Biochemist: This site on a GyrI-like domain-containing protein from Bacillota sets aromatic and aliphatic side chains among charged ones. How does an antibody cover the greasy parts while satisfying the charges?

The target: MESGKYLTFLIPHTTDAVQTAWKMCFSELEKLGYLFDKSRPIMERYRKTFVDRHYCELCVPILQFGFELLS

The starting Fv: VH: QVQLQESGPGLVAPSQSLSITCTVSGFSLTSDEVNWVRQPPGKGLEWLGMINSDGKTSYNSALKSRLSISKDNSKSQVFLKMNSLHTDDTARYYCARETITRFDYWGQGTTLTVSS VL: DIVLTQSPASLSASVGETVTITCRASGNVHYVLAWYQQKQGKSPQLLVYYADNLADGVPSRFSGSGSGTQYSLKINSLQPEDFGSYYCQHDLQLPSTFGGGTKLEIK

Predicted structure:
Amino acid sequence: MESGKYLTFLIPHTTDAVQTAWKMCFSELEKLGYLFDKSRPIMERYRKTFVDRHYCELCVPILQFGFELLS
Amino acid sequence: QVQLQESGPGLVAPSQSLSITCTVSGFSLTSDEVNWVRQPPGKGLEWLGMINSDGKTSYNSALKSRLSISKDNSKSQVFLKMNSLHTDDTARYYCARETITRFDYWGQGTTLTVSS
Amino acid sequence: DIVLTQSPASLSASVGETVTITCRASGNVHYVLAWYQQKQGKSPQLLVYYADNLADGVPSRFSGSGSGTQYSLKINSLQPEDFGSYYCQHDLQLPSTFGGGTKLEIK
């Protein structure tokens, strides 16, 4: 996992939930005003603490400073 | 309102260098990314490279030895430079703003002809 | 580098017909696939992003679908203004690449 800032989504550890998170993660970045960092990969992370409770993580790399969303 | 406009030399001889300027308005180069795309006459779109808000660049693998992208945030300008031009570099050159995995605003493009 | 293969390269259709254009990726692009329309002599315009989201102002007769390595753009009930070229693009990682294009002509 490359260093830098990430927006991490805690999601149910199921195939359907992981696919949904991949599909929705960019709309969530937009809502929160973050910019995606394409130079680093999006990663699924399976830490024991969360997997034991049936969760996993989708880690989306973001740029240090996001676009300000003033509507 | 978001706008991008390319300006370039129009006609250049082979072996010389191209310099195209993309002037942007309606957004800040410190918050959004700009991509360069070209289109030879009658052919498809070819991604050339990009510069992100932090000034980091990435280039088309086949062209990277000849390409350079830079910007001046205070002037709202992005620059494309290409060295060692060939007649195959004849194309319409576009700049486009990227908003999270999509190119939502494009300039009108500027035509470059590389000819003796 | 992920290569996008569009098919067909060209097609002819009549106003009112439904057409489907496909885009195959050489690797999983995880829904990060966009579609652009380019009318002759004009700049490309975004139609669909993230596989199935319509860009603002795009008519509902356009729809995108797909997952993994296979994606499609469907145009229901073709209108005269729909003729032109269509390109898919992946943008999950660098370098970004475009498909070879599909030219849609009036029959």

Structural biologist: Every structure and binding outcome here comes from prediction, not measurement. Numbering runs sequentially along each chain, and residues without a heavy-chain or light-chain label are the target's.

Initially, heavy-chain I100 and T101 and light-chain V32 and Y50 surround F26, while light-chain H30 and Y31 cover W22. Salt bridges join heavy-chain E98 and light-chain D91 to K38, heavy-chain R102 to E30, and light-chain D52 to K23. This is the template until a design beats it.

Biochemist: What does heavy-chain N35W+S53Y do?

Structural biologist: Predicted binding is weaker. Heavy-chain N35 only grazes K38, and heavy-chain S53 grazes L35 and L63. Two bulky rings may not fit, but the new complex is too uncertain to tell.

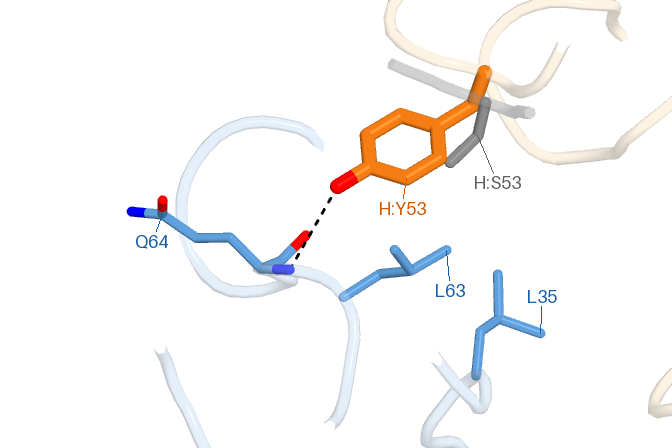
Heavy-chain S53Y near L35, L63 and Q64, with the old side chain gray, the new one orange and target residues blue. Throughout, dashed lines are the polar contacts of just the one model drawn; only those that persist from model to model count as bonds in the text.

Biochemist: And heavy-chain S53F+T101V?

Structural biologist: It comes out behind in the prediction. Heavy-chain T101 rests against F26 and F36, but this design has no reliable placement to compare. Both designs so far put a ring at heavy-chain 53, which is suggestive only.

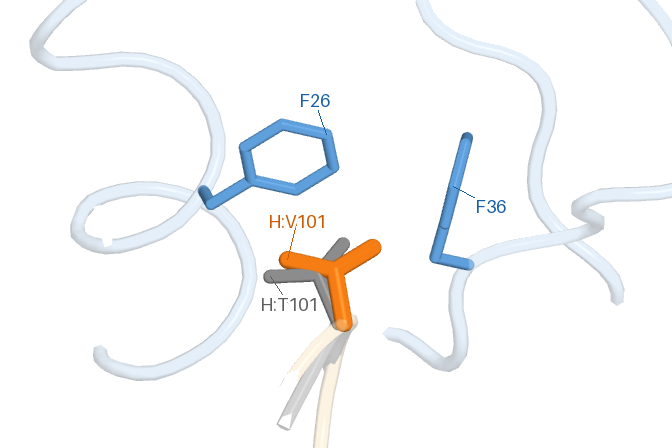
Heavy-chain T101V beside F26 and F36.

Biochemist: How about heavy-chain R102K + light-chain Y31W?

Structural biologist: The prediction is essentially unchanged, so the template stays. Lysine preserves the salt bridge to E30. Tryptophan covers W22 and K23 as tyrosine does, and also reaches Q19. Each substitution conserves the existing chemistry.

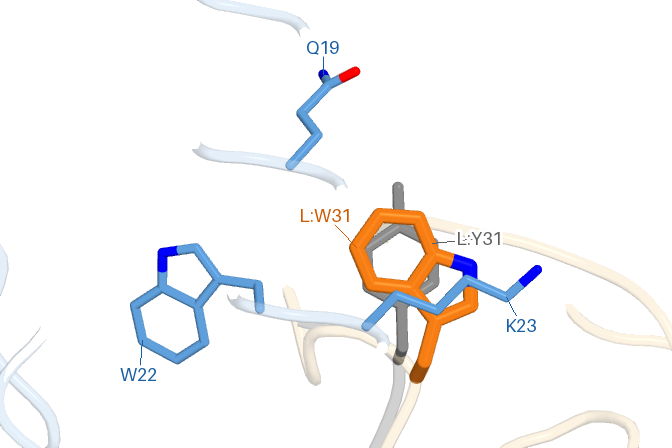
Light-chain Y31W with Q19, W22 and K23.

Biochemist: What about heavy-chain T99Y + light-chain Y50R?

Structural biologist: The modelled interaction gets much stronger, and this becomes the template. Heavy-chain T99 has no lasting contact, whereas tyrosine lies against E30 and L35. The arginine keeps the old contact with F26 and adds a salt bridge to E30, as its long stem and charged tip allow. Heavy-chain K56 also settles against S39. Either substitution could supply the gain.

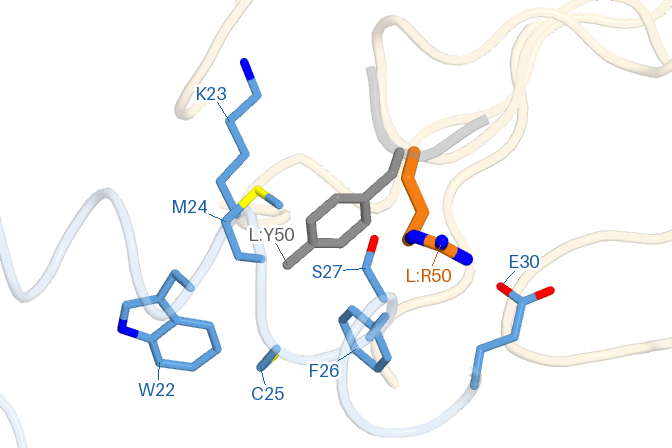
Light-chain Y50R among target residues including F26, S27 and E30.

Biochemist: Next, heavy-chain T101N + light-chain H30R+L92Y?

Structural biologist: That is far less likely to bind, by the model. Asparagine barely reaches F26 and F36, heavy-chain I100 loses F26, and heavy-chain K56 loses S39. Light-chain 30 still meets W22, and light-chain 92 trades several glancing contacts for packing there. A polar amide may suit the phenylalanines poorly, though three substitutions share the result.

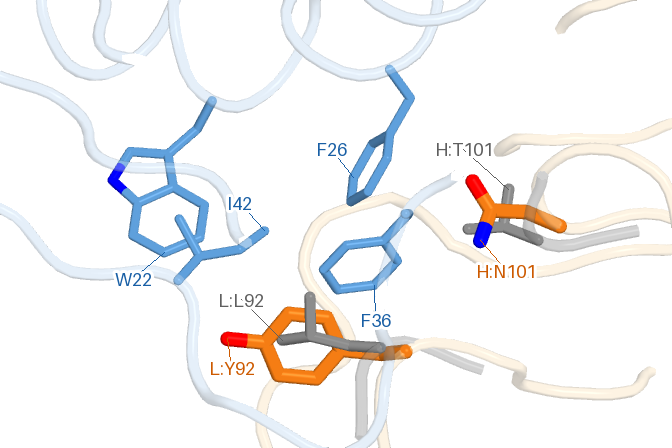
Light-chain L92Y and heavy-chain T101N around W22, F26, F36 and I42.

Biochemist: And heavy-chain Y99N+T101L?

Structural biologist: It falls far behind in the prediction. Asparagine gives up the tyrosine's contacts with E30 and L35. Leucine retains F26 and F36 and reaches K38, while light-chain L94 loses S39. The missing ring is a plausible cause, but leucine could also be too large.

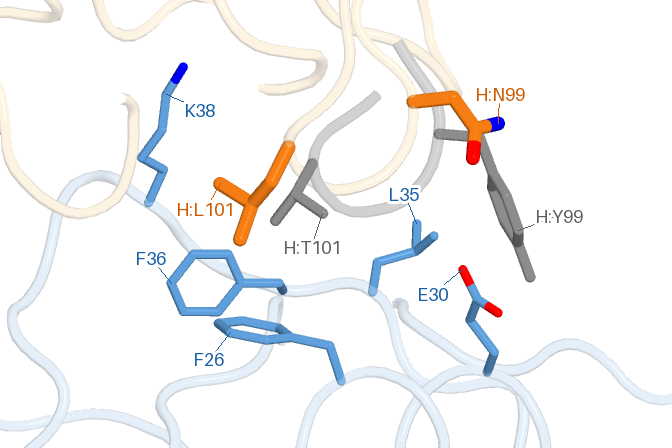
Heavy-chain Y99N+T101L with F26, E30, L35, F36 and K38.

Biochemist: What happens with light-chain Y31I+R50K?

Structural biologist: Predicted binding is much weaker. In the template, light-chain Y31 hydrogen-bonds to Q19 and covers Q19, W22 and K23, while light-chain R50 spans F26 and E30. Both flat groups disappear, but no dependable structure shows what replaces their contacts.

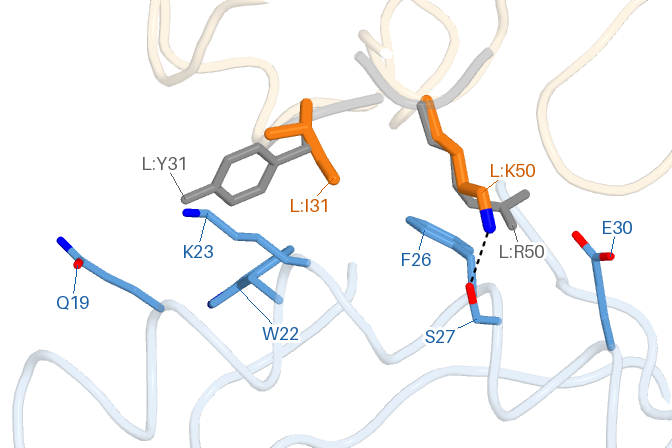
Light-chain Y31I+R50K near Q19, W22, K23, F26 and E30.

Biochemist: And light-chain R50Y+L92I?

Structural biologist: The modelled interaction gets weaker. The restored tyrosine touches F26 but cannot form the salt bridge to E30. Isoleucine, like leucine, only skims the target, and heavy-chain K56 loses S39. This hints that arginine helps this template, although the reversion isn't isolated.

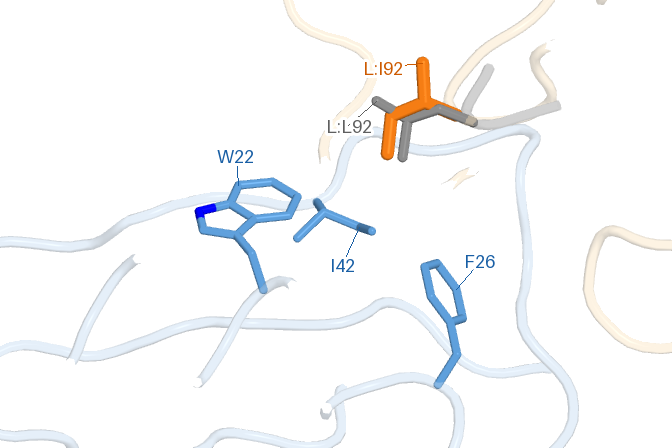
Light-chain L92I near W22, F26 and I42.

Biochemist: How does heavy-chain K56R + light-chain Y31N fare?

Structural biologist: By the model, it is much less likely to bind. Arginine keeps the hydrogen bond to S39 and gains a salt bridge to D37, but approaches the like-charged R40. Asparagine loses Q19 and W22 and merely brushes K23. Repulsion and lost packing may both outweigh the new bridge.

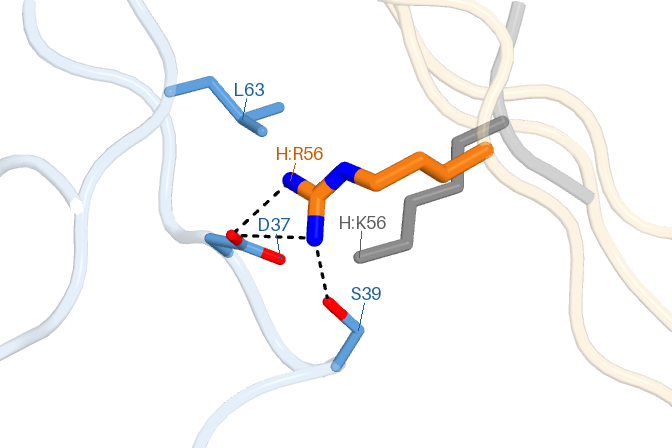
Heavy-chain K56R with D37, S39 and L63.

Biochemist: What of heavy-chain I100L + light-chain Y31L?

Structural biologist: The prediction puts it far behind. Heavy-chain 100 shifts from F26 to L29, keeping E30. Light-chain L31 holds only K23, losing Q19 and W22, so hydrophobicity alone seems a poor replacement for a broad ring.

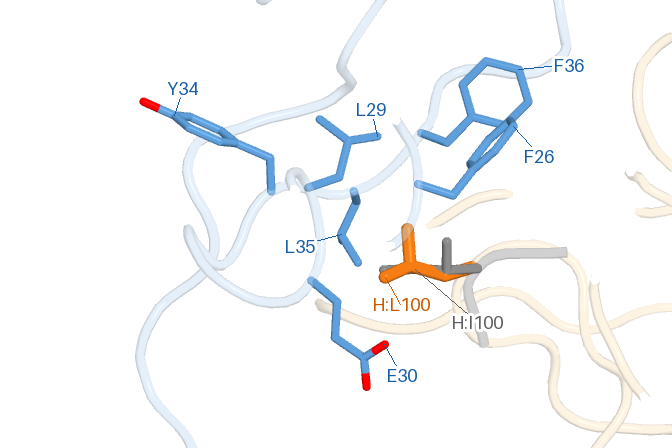
Heavy-chain I100L among target residues including F26, L29 and E30.

Biochemist: And light-chain Y31F+L94I?

Structural biologist: Predicted binding is stronger, making this the template. Phenylalanine still covers Q19, W22 and K23 without the hydrogen bond, suggesting the ring matters more than the hydroxyl. Isoleucine keeps K38 but leaves S39. Elsewhere, heavy-chain N35 hydrogen-bonds to K38, heavy-chain M50 packs against it, and heavy-chain N52 meets L63, so the gain may be indirect.

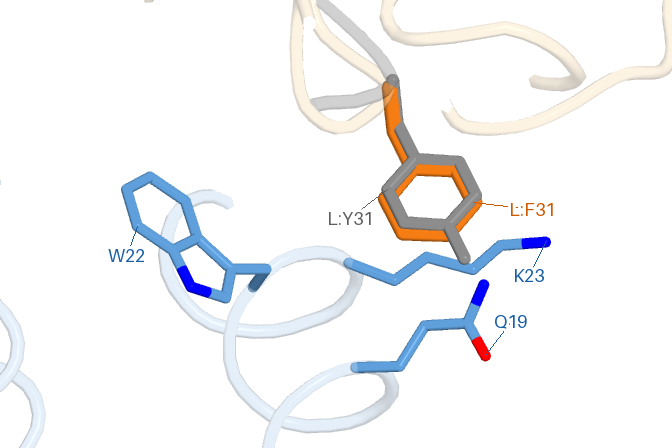
Light-chain Y31F with Q19, W22 and K23.

Biochemist: What about heavy-chain D54E+I100L+T101V?

Structural biologist: It comes out ahead in the prediction and becomes the template. Aspartate hardly reaches L63; the longer glutamate lies along L63, Q64 and F65, hydrogen-bonding to the backbone of the latter two. Leucine exchanges F26 for L29, retaining E30 and L35. Valine keeps threonine's shape and its contacts with F26 and F36, without the hydroxyl.

Heavy-chain N35 and M50 lose K38, and light-chain R50 loses its E30 bridge, so those contacts look dispensable here. Credit is shared, but the earlier setbacks containing heavy-chain I100L or T101V may reflect their accompanying substitutions.

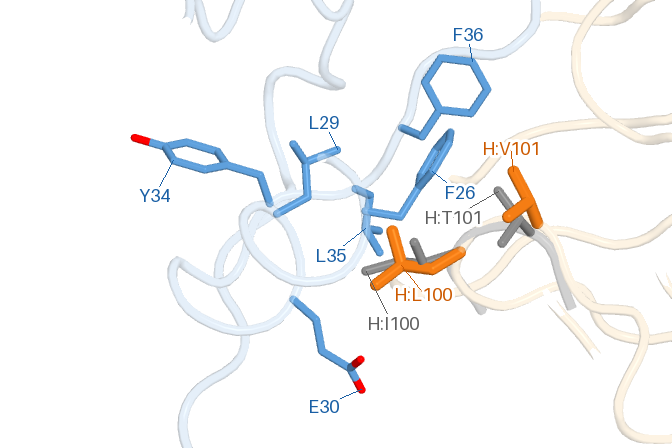
Heavy-chain I100L+T101V among target residues including F26, L29, L35 and F36.

Biochemist: And heavy-chain L100K + light-chain F31L?

Structural biologist: The modelled interaction gets far weaker. Lysine forms salt bridges to E30 and E68 but abandons L29 and L35, and heavy-chain Y99 loses E30 and L35. Light-chain L31 again holds only K23. Heavy-chain N35 regains K38 and light-chain L92 meets W22, yet the added contacts apparently cannot repay the lost packing.

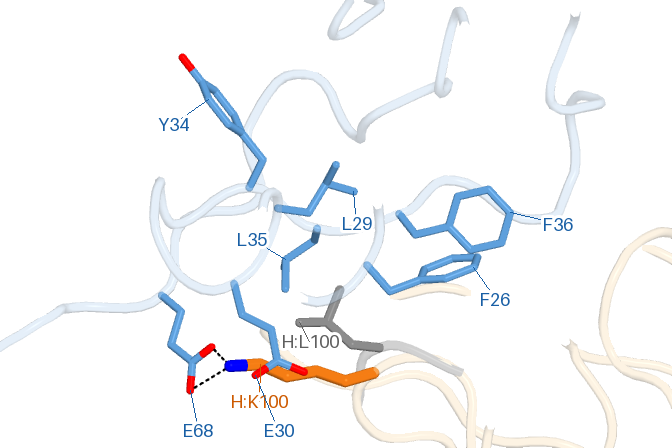
Heavy-chain L100K among target residues including L29, E30, L35 and E68.

Biochemist: What does light-chain D91T+Q93T do?

Structural biologist: Predicted binding stays about level, and the template stands. Light-chain 91 loses its salt bridge and nearly all contact with K38, light-chain 93 loses its faint touch there, and heavy-chain E54 drops its hydrogen bond to F65. Perhaps heavy-chain E98 is partner enough for K38.

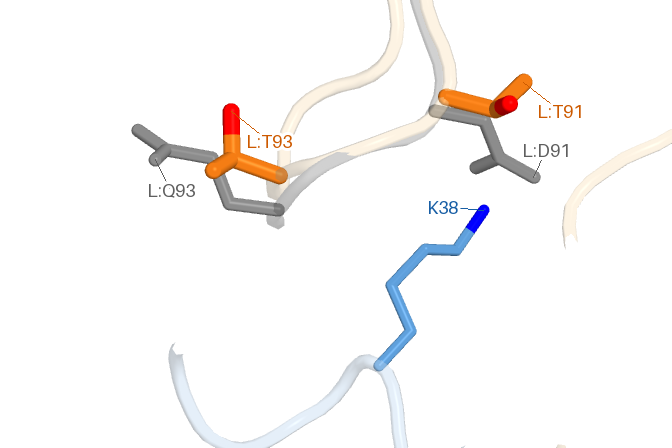
Light-chain D91T+Q93T beside K38.

Biochemist: And heavy-chain Y99F + light-chain D52E?

Structural biologist: The model rates it about even, so neither substitution is kept. Phenylalanine retains E30 and L35 and adds F67, while heavy-chain E54 stops packing against F65. Glutamate preserves the bridge to K23. Ring and charge seem to matter more than hydroxyl or length.

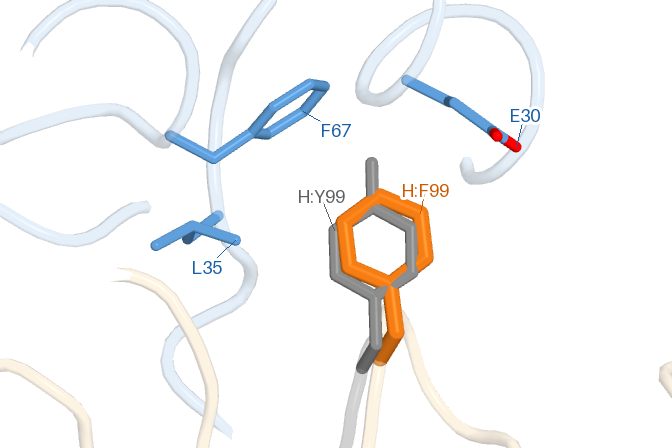
Heavy-chain Y99F with E30, L35 and F67.

Biochemist: Which design is best overall?

Structural biologist: The one carrying heavy-chain D54E+T99Y+I100L+T101V and light-chain Y31F+Y50R+L94I. Its predicted binding is far stronger than the starting Fv's, with a confidently modelled interface.

Its sequence: VH: QVQLQESGPGLVAPSQSLSITCTVSGFSLTSDEVNWVRQPPGKGLEWLGMINSEGKTSYNSALKSRLSISKDNSKSQVFLKMNSLHTDDTARYYCAREYLVRFDYWGQGTTLTVSS VL: DIVLTQSPASLSASVGETVTITCRASGNVHFVLAWYQQKQGKSPQLLVYRADNLADGVPSRFSGSGSGTQYSLKINSLQPEDFGSYYCQHDLQIPSTFGGGTKLEIK

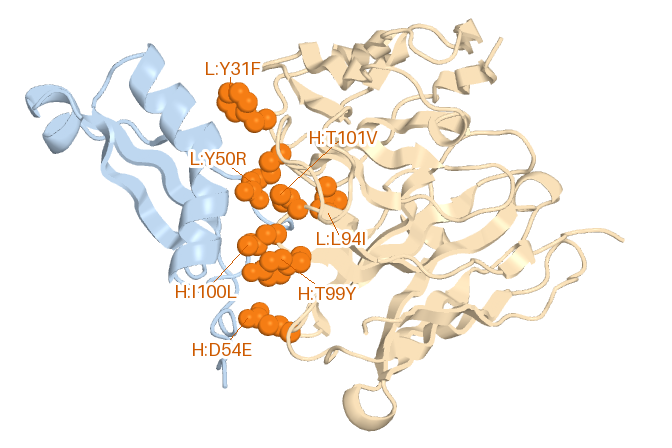
The final complex, with the target pale blue, the binder pale orange and side chains differing from the start as orange spheres.

Biochemist: So what does this target want?

Structural biologist: With the caution that no substitution appears alone, the predictions favor aromatic rings at light-chain 31, over Q19, W22 and K23, and at heavy-chain 99, over E30 and L35. They favor aliphatic packing at heavy-chain 100 and a small branched residue at heavy-chain 101, against F26 and F36. Arginine suits light-chain 50 beside F26, and glutamate at heavy-chain 54 reaches the Q64 and F65 backbone.

Around that core, the favored designs keep a positive charge at heavy-chain 102 for E30, and acids at heavy-chain 98 for K38 and light-chain 52 for K23. The predictions argue against removing either ring, putting asparagine at heavy-chain 101, or trading hydrophobic packing for extra salt bridges, and more tentatively against aromatics at heavy-chain 53.